Interviewer: What is the target?

Designer: A protein from Gammaproteobacteria with a HicB-like antitoxin domain. The site spans a few strands, the helices beside them and nearby loops. Structures and binding effects here are all computed from modelled interfaces, with nothing measured.

Interviewer: The target sequence is: MRYPVALHTDDGKSFGVTVPDIPGCFSAGESEDEALDNAREAILGHLELLAEAGEEIPSALPISDHRHNPDLEGAIWGFVEVDVAPFLGKAEKINITVPSLVLRRIDRYVQSHPEEARSRSAFLTEAALERMHKSHPGDLGL

The starting binder, a nanobody, is: QVQLVESGGGLVQAGGSLRLSCAASGSTSRIFAWGWYRQAPGKQRELVAAISIIGITYYADSVKGRFTLSRDNAKNTVYLQMNSLKPEDTAVYYCNVRKKGIYWGQGTQVTVSS

Predicted structure:
């Protein structure tokens, strides 16, 4: 899952990162790169706490949904990608039907982008989570 | 590592106020954020408020407008001002510090009587 992050600095020497989709998730560093590297660890630690509490993994919303937040004014925007699969619970095997040409495209994509998706199942899980986020809350909770 | 000492908990009547303090000592460099969590008996621990090293704050919806988090960088201390307290605010309140790990205080009891 790819979370938008807001990078701030007052002095060009100390940098703070806010992860607006994850409540209270912050990081910092002495450079942009360090602050973003630390943001990945902060996200993973926060997601672990939420999972231990039995809470749902927060949706990643587009940067455009956050740009008008006055608390984030003047931010430099970026993304931090994390594998959320460890925080979603145990895997279950299911049988599904997928058009064969679509399945081949998924398999080619997974083979050429192992850092983004490790398997067909990981790709489908990530895509489903992203689709549900775009469809807005409430429709799938019924 | 980092040692956290909370203070300011106690018993208060509904509508009253308390100010919690959390002082950090030891390895206090490279702190990312400060936070307060609370846990009522039989309930899950929940995030109440957090403040980043650059002063950006988060508040849970249940405490917005009633609780204020502030930081004194010179003292490595954060404060949680809790106003208009309700019986449902009764919990053990934990201070938390984020750096390359998560560090917790021992907790302080807050009890709000009706």
């Amino acid at each position: 899952m790819r979370y938008p992050v807001a990078l701030h600095t007052d002095d060009g020497k100390s940098f703070g990162v806010t992860v607006p989709d994850i409540p209270g998730c912050f990081s910092a560093g002495e450079s942009e790169d360090e602050a973003l590297d630390n943001a990945r660890e902060a996200i993973l630690g926060h997601l672990e706490l939420l999972a231990e509490a039995g809470e749902e993994i927060p949706s990643a919303l587009p940067i455009s949904d956050h740009r008008h937040n006055p608390d984030l004014e003047g931010a430099i925007w970026g993304f931090v990608e994390v594998d959320v699969a460890p925080f979603l619970g145990k895997a279950e095997k299911i049988n599904i039907t997928v058009p064969s040409l679509v399945l081949r495209r998924i398999d080619r994509y997974v083979q050429s982008h192992p850092e983004e998706a490790r398997s067909r199942s990981a790709f489908l899980t990530e895509a489903a989570l992203e689709r549900m986020h775009k469809s807005h809350p409430g429709d799938l909770g019924l | 590592q980092v040692q956290l000492v909370e203070s300011g908990g106690g018993l208060v009547q509904a509508g009253g106020s308390l100010r919690l303090s959390c002082a950090a000592s030891g390895s206090t460099s490279r702190i990312f954020a400060w936070g307060w969590y609370r846990q009522a008996p039989g309930k899950q621990r929940e995030l109440v408020a957090a403040i980043s090293i650059i002063g950006i704050t988060y508040y849970a919806d249940s405490v917005k407008g009633r609780f204020t988090l502030s930081r004194d960088n010179a003292k490595n201390t954060v404060y949680l001002q809790m106003n208009s307290l309700k019986p449902e605010d009764t919990a053990v309140y934990y201070c938390n510090v984020r750096k390359k790990g998560i560090y917790w205080g021992q907790g302080t009891q807050v009890t709000v009587s009706s």

Numbering runs sequentially along each chain, without an antibody scheme. To begin, methionine goes in place of the binder's Phe32, which packs against the target's Ser27, Ala28 and Asn38, and leucine in place of Tyr58, which rests on the target's Pro23 and Gly24. What is the net effect?

Designer: A predicted loss in binding. Met32 keeps the same partners, while Leu58 shifts to the target's Phe26 and Asp71. Flat rings may fit these surfaces better, though either swap could be responsible.

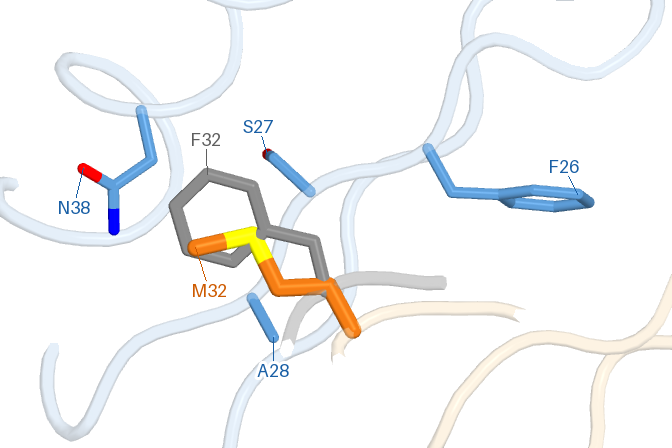
Methionine in place of Phe32 near Ser27, Ala28 and Asn38, with old side chains gray, new ones orange and target residues blue. Throughout, dashed lines are the polar contacts of just the one model drawn; the text goes by what most predictions agree on, which may be fewer bonds.

Interviewer: Take tyrosine in place of Ile51, which grazes the target's Phe26, and leucine in place of Ile54, which meets its His8 and Gly16. Tighter, looser or the same?

Designer: About the same, as modelled, so the start remains the running best. Tyr51 is still peripheral, and Leu54 keeps Gly16 but loses His8. Similar bulk at 54 probably makes for a mild change.

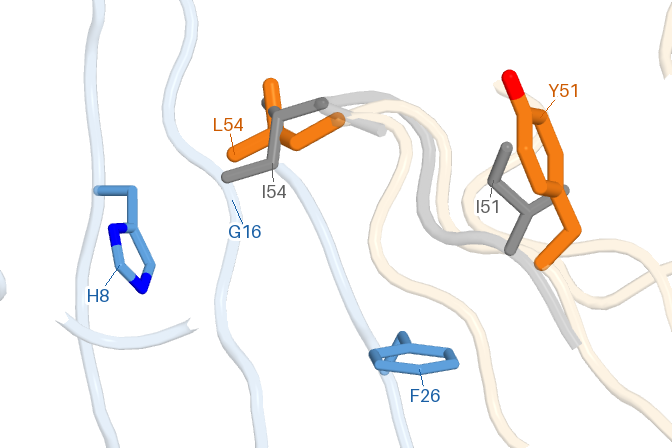
Tyrosine in place of Ile51 and leucine in place of Ile54, with the target's His8, Gly16 and Phe26.

Interviewer: True or false: arginine in place of that same Ile54, with leucine in place of Tyr58, strengthens binding.

Designer: False; predicted binding weakens. Arg54 touches only the target's His8, and Leu58 only its Pro23. Both lose a glycine contact, and since glycine leaves backbone exposed, these spots may prefer a side chain that lies flat.

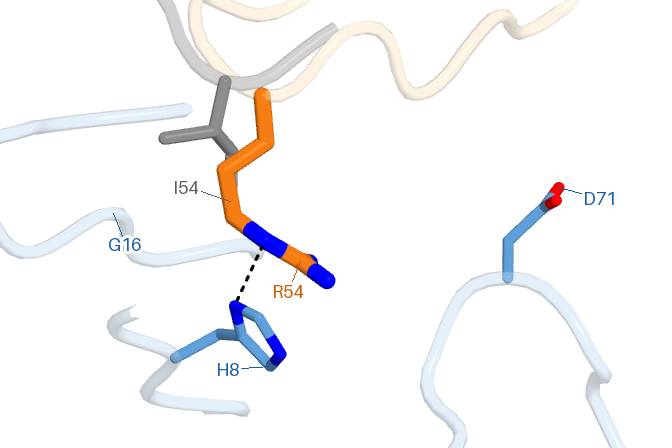
Arginine in place of Ile54, with the target's His8, Gly16 and Asp71.

Interviewer: Tell me what arginine in place of Tyr58 and lysine in place of Arg98 do to affinity. Arg98, in CDR3, hydrogen-bonds to and packs against the target's His46.

Designer: They lower predicted affinity sharply. The variant has no reliable pose, so contacts cannot explain the drop.

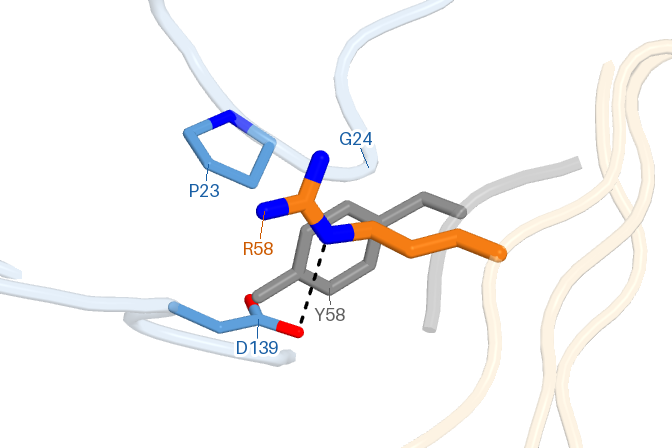
Arginine in place of Tyr58, with the target's Pro23 and Gly24.

Interviewer: In CDR2, arginine goes in place of Ile53, which brushes the target's Ala28, and phenylalanine in place of Ile54, on His8 and Gly16. What is the net result?

Designer: A predicted gain, and this becomes the running best. Arg53 hydrogen-bonds to the target's Ser14 and forms a salt bridge with its Glu30. Phe54 spreads across His8, Ser14, Phe15 and Gly16. A charge pair and a ring covering the strand both plausibly help, but their shares cannot be separated.

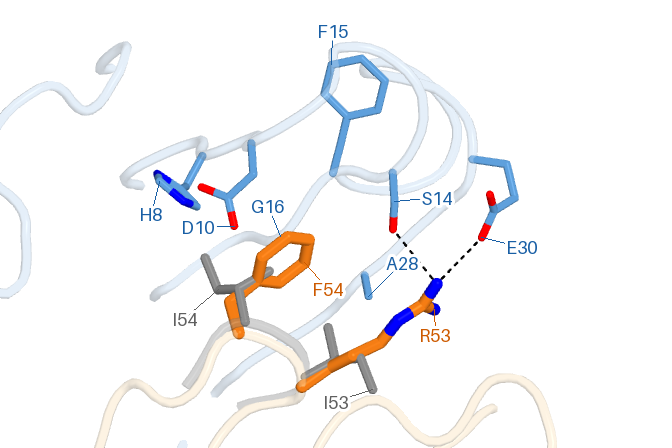
Arginine in place of Ile53 and phenylalanine in place of Ile54, with the target's His8, Ser14, Phe15, Gly16 and Glu30.

Interviewer: What is your verdict on valine in place of both Phe32, on the target's Ser27, Ala28 and Asn38, and Ile102, now just skimming its Leu49?

Designer: Looser, by prediction. Val32 no longer reaches Asn38, and Val102 has no lasting contact. Both seem too short to reach the helices.

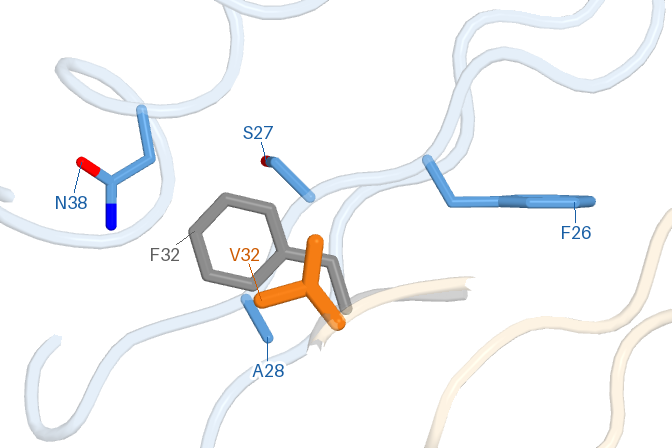
Valine in place of Phe32, with the target's Ser27, Ala28 and Asn38.

Interviewer: Consider aspartate in place of Ser52, which sits against the target's Phe26, and alanine in place of Tyr58, on Pro23 and Gly24. Is it true that binding improves?

Designer: No, it is predicted to be far weaker. Asp52 still meets Phe26, and Ala58 retains only Pro23. Putting a negative charge against a nonpolar ring is probably costly, as is stripping away the tyrosine's surface.

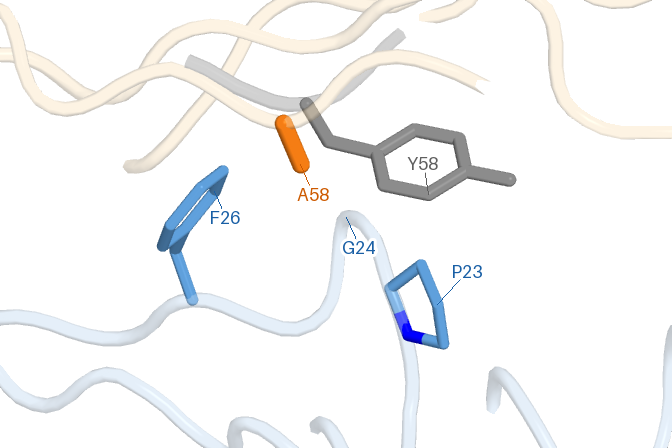
Alanine in place of Tyr58, with the target's Pro23, Gly24 and Phe26.

Interviewer: What happens to affinity with lysine in place of Arg53, partner of the target's Ser14 and Glu30, and tryptophan in place of Phe54, which covers His8 and Ser14 through Gly16?

Designer: Computed affinity falls. Lys53 only brushes Ser14, and the binder's Arg30 picks up a salt bridge to Glu30. Trp54 trades Ser14 for Ala28. Positive charge alone may be insufficient at 53 without arginine's reach and hydrogen bonding, though the larger ring could also matter.

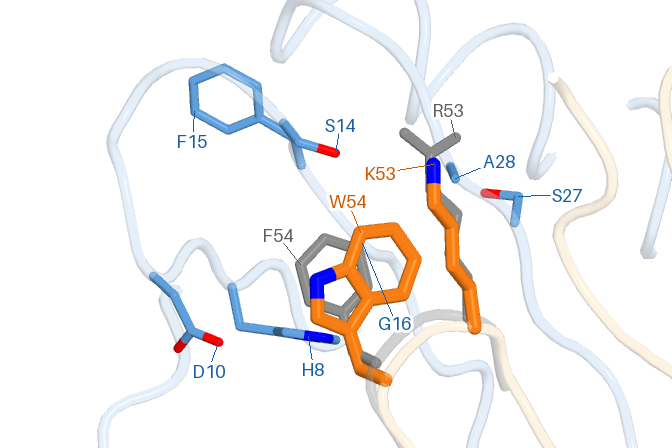
Lysine in place of Arg53 and tryptophan in place of Phe54, with the target's His8, Ser14, Phe15, Gly16 and Ala28.

Interviewer: Now leucine in place of Phe32, on Ser27, Ala28 and Asn38, and threonine in place of Ile56, which leans on the target's Phe26. Net gain or loss?

Designer: A predicted loss. Leu32 gives up Ser27, and the binder's Phe54 slips off His8. Thr56 still touches Phe26, but its smaller, more polar side chain probably suits that ring less well.

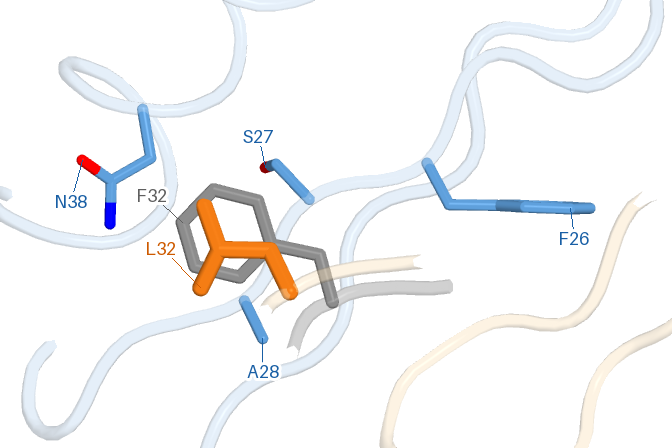
Leucine in place of Phe32, with the target's Phe26, Ser27, Ala28 and Asn38.

Interviewer: Give a verdict on asparagine in place of the binder's Arg30, salt-bridged to the target's Glu34, and arginine in place of Tyr58, on Pro23 and Gly24.

Designer: Looser in the model. Asn30 makes no stable contact. Arg58 keeps Pro23 and hydrogen-bonds to the target's Pro20 backbone, but leaves Gly24, and Phe54 again loses His8. The new bond apparently cannot repay the lost salt bridge and packing.

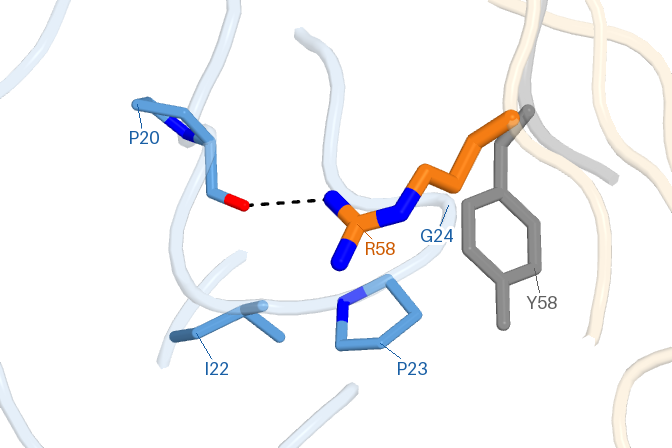
Arginine in place of Tyr58, with the target's Pro20, Pro23 and Gly24.

Interviewer: True or false: valine in place of both Ile56, on the target's Phe26, and Tyr58, on its Pro23 and Gly24, tightens binding.

Designer: False; modelled binding gets weaker. Val56 keeps Phe26, and Val58 holds only Pro23. Both are nonpolar, but they likely bury too little surface.

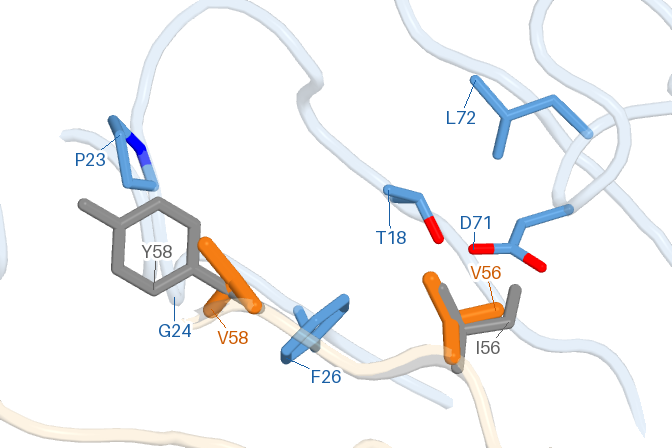
Valine in place of Ile56 and Tyr58, with the target's Pro23, Gly24 and Phe26.

Interviewer: Tell me the effect of valine in place of Thr57, which has no regular target contact, with arginine in place of Tyr58.

Designer: It lowers predicted affinity. Val57 just grazes the target's Asp71. Arg58 bonds to the Pro20 backbone but packs on neither of tyrosine's partners, Pro23 and Gly24. With 57 so peripheral, the missing ring is the likelier cause.

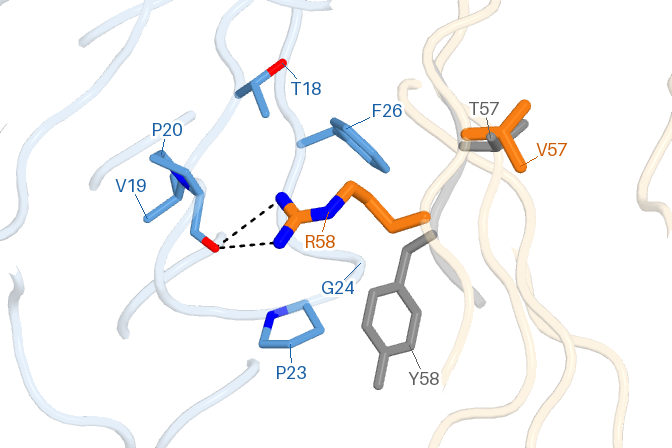
Valine in place of Thr57 and arginine in place of Tyr58, with the target's Pro20, Pro23 and Gly24.

Interviewer: Ser52 and Ile56 both touch the target's Phe26. What is the net effect of arginine in place of Ser52 and glycine in place of Ile56?

Designer: A large predicted loss, with no dependable pose. Arginine might crowd Phe26 while glycine removes packing, but that is conjecture.

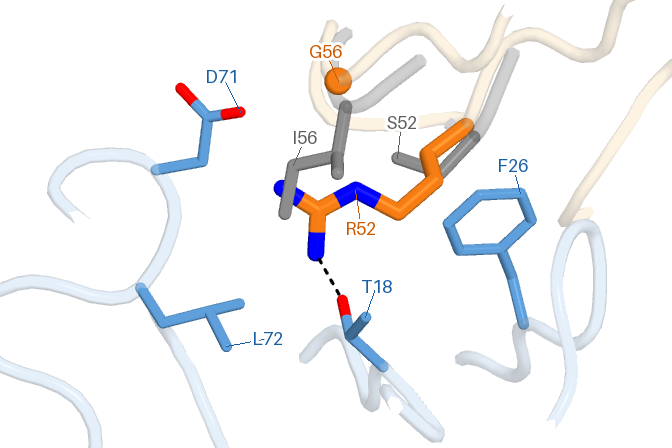
Arginine in place of Ser52 and glycine in place of Ile56, with the target's Thr18 and Phe26.

Interviewer: Try isoleucine in place of Arg53, bonded to the target's Ser14 and Glu30, and threonine in place of Phe54, on the His8 and Gly16 patch. Tighter, looser or unchanged?

Designer: Predicted to be looser. Ile53 merely brushes Ala28. Thr54 packs against and hydrogen-bonds to His8, but leaves the rest of the patch. That bond seems a poor exchange for the salt bridge and the ring's coverage.

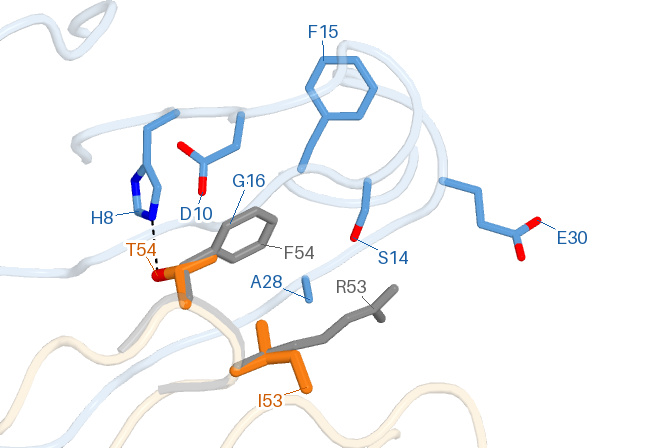
Isoleucine in place of Arg53 and threonine in place of Phe54, with the target's His8, Ser14, Gly16, Ala28 and Glu30.

Interviewer: In the running best, Arg98 bonds to the target's Glu41 backbone and packs on Ala42, while Ile102 skims Leu49. True or false: glutamine in place of Arg98 and phenylalanine in place of Ile102 strengthen binding.

Designer: True, predicted binding improves, and both swaps join the running best. Gln98 hydrogen-bonds to the target's His46, and Phe102 lies across Gly45, His46 and Leu49. The ring probably fills the space that glycine leaves on the helix, though glutamine may share the credit.

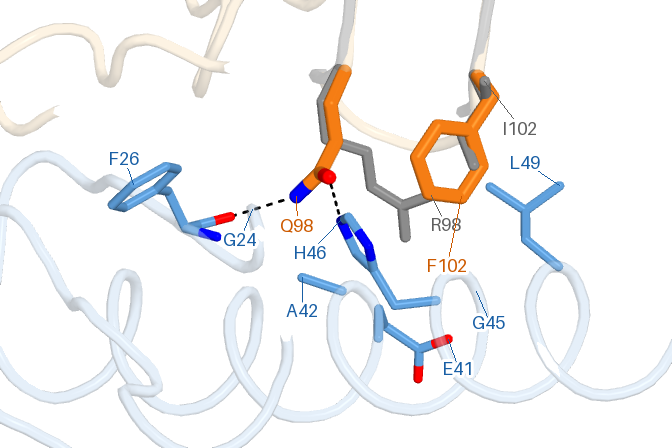
Glutamine in place of Arg98 and phenylalanine in place of Ile102, with the target's Glu41, Ala42, Gly45, His46 and Leu49.

Interviewer: What does isoleucine in place of Tyr58, on Pro23 and Gly24, do to affinity alongside leucine in place of that new Phe102?

Designer: Expected affinity drops. Ile58 moves to the target's Phe26, and Leu102 only grazes Gly45, His46 and Leu49. Branched side chains seem unable to match the rings' coverage.

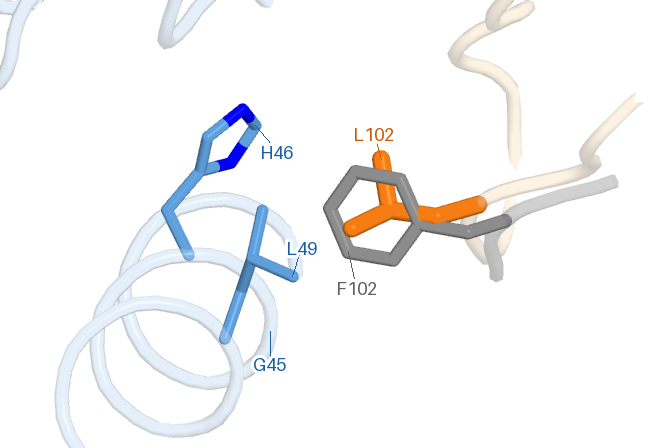
Leucine in place of Phe102, with the target's Gly45, His46 and Leu49.

Interviewer: And the net effect of phenylalanine in place of both Ala33 and Ser52, which each contact the target's Phe26?

Designer: A steep predicted loss. No trustworthy pose emerges, so I can only suspect that the two rings lack room beside Phe26.

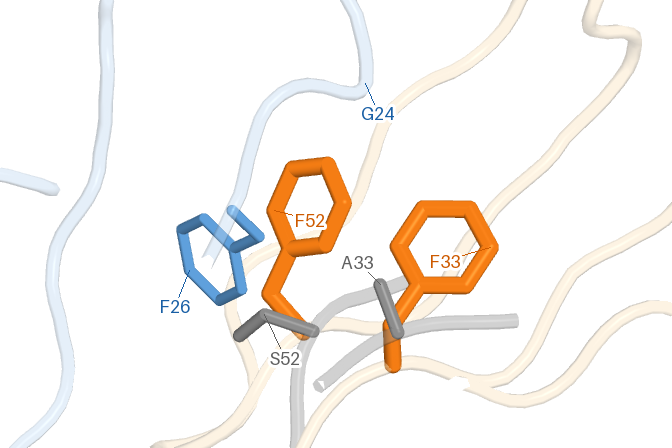
Phenylalanine in place of Ala33 and Ser52, with the target's Gly24 and Phe26.

Interviewer: Which design is best overall?

Designer: The one carrying Arg53, Phe54, Gln98 and Phe102. It is predicted to bind far better than the start, with a confidently modelled interface.

Its sequence is: QVQLVESGGGLVQAGGSLRLSCAASGSTSRIFAWGWYRQAPGKQRELVAAISRFGITYYADSVKGRFTLSRDNAKNTVYLQMNSLKPEDTAVYYCNVQKKGFYWGQGTQVTVSS

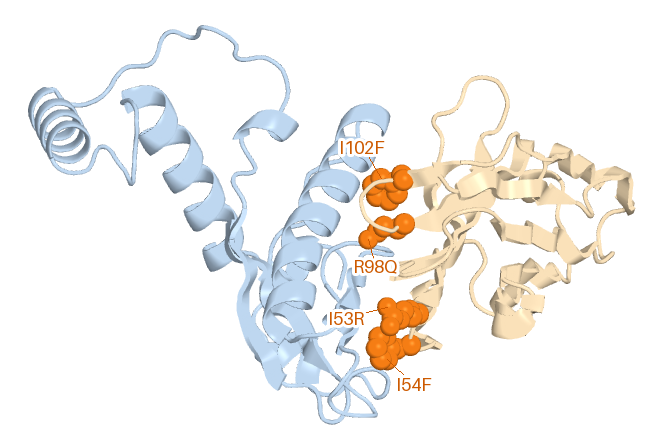
The final complex, with the target pale blue, the binder pale orange and side chains that differ from the start as orange spheres.

Interviewer: So what does this target want from a binder?

Designer: The predictions favor aromatic rings on patches where the target has glycine or other small residues. That means the binder's Phe54 over the target's Gly16, Tyr58 over Pro23 and Gly24, Phe102 over Gly45, His46 and Leu49, and Phe32 over Ser27, Ala28 and Asn38. Around the target's protruding Phe26, they favor small, uncharged Ala33 and Ser52, with nonpolar Ile56.

The preferred polar anchors are the binder's Arg30 and Arg53, both paired with the target's Glu30 in the final model, and Gln98 on His46. Framework residues Gln44, Leu47 and Trp104 add packing on the target's Ala53, Pro23 and Leu49, respectively.

Since swaps come in pairs, each individual preference is an inference. Still, the predictions argue against replacing those rings, shrinking Ile56, removing the arginines at 30 and 53, or forcing bulk or charge against Phe26.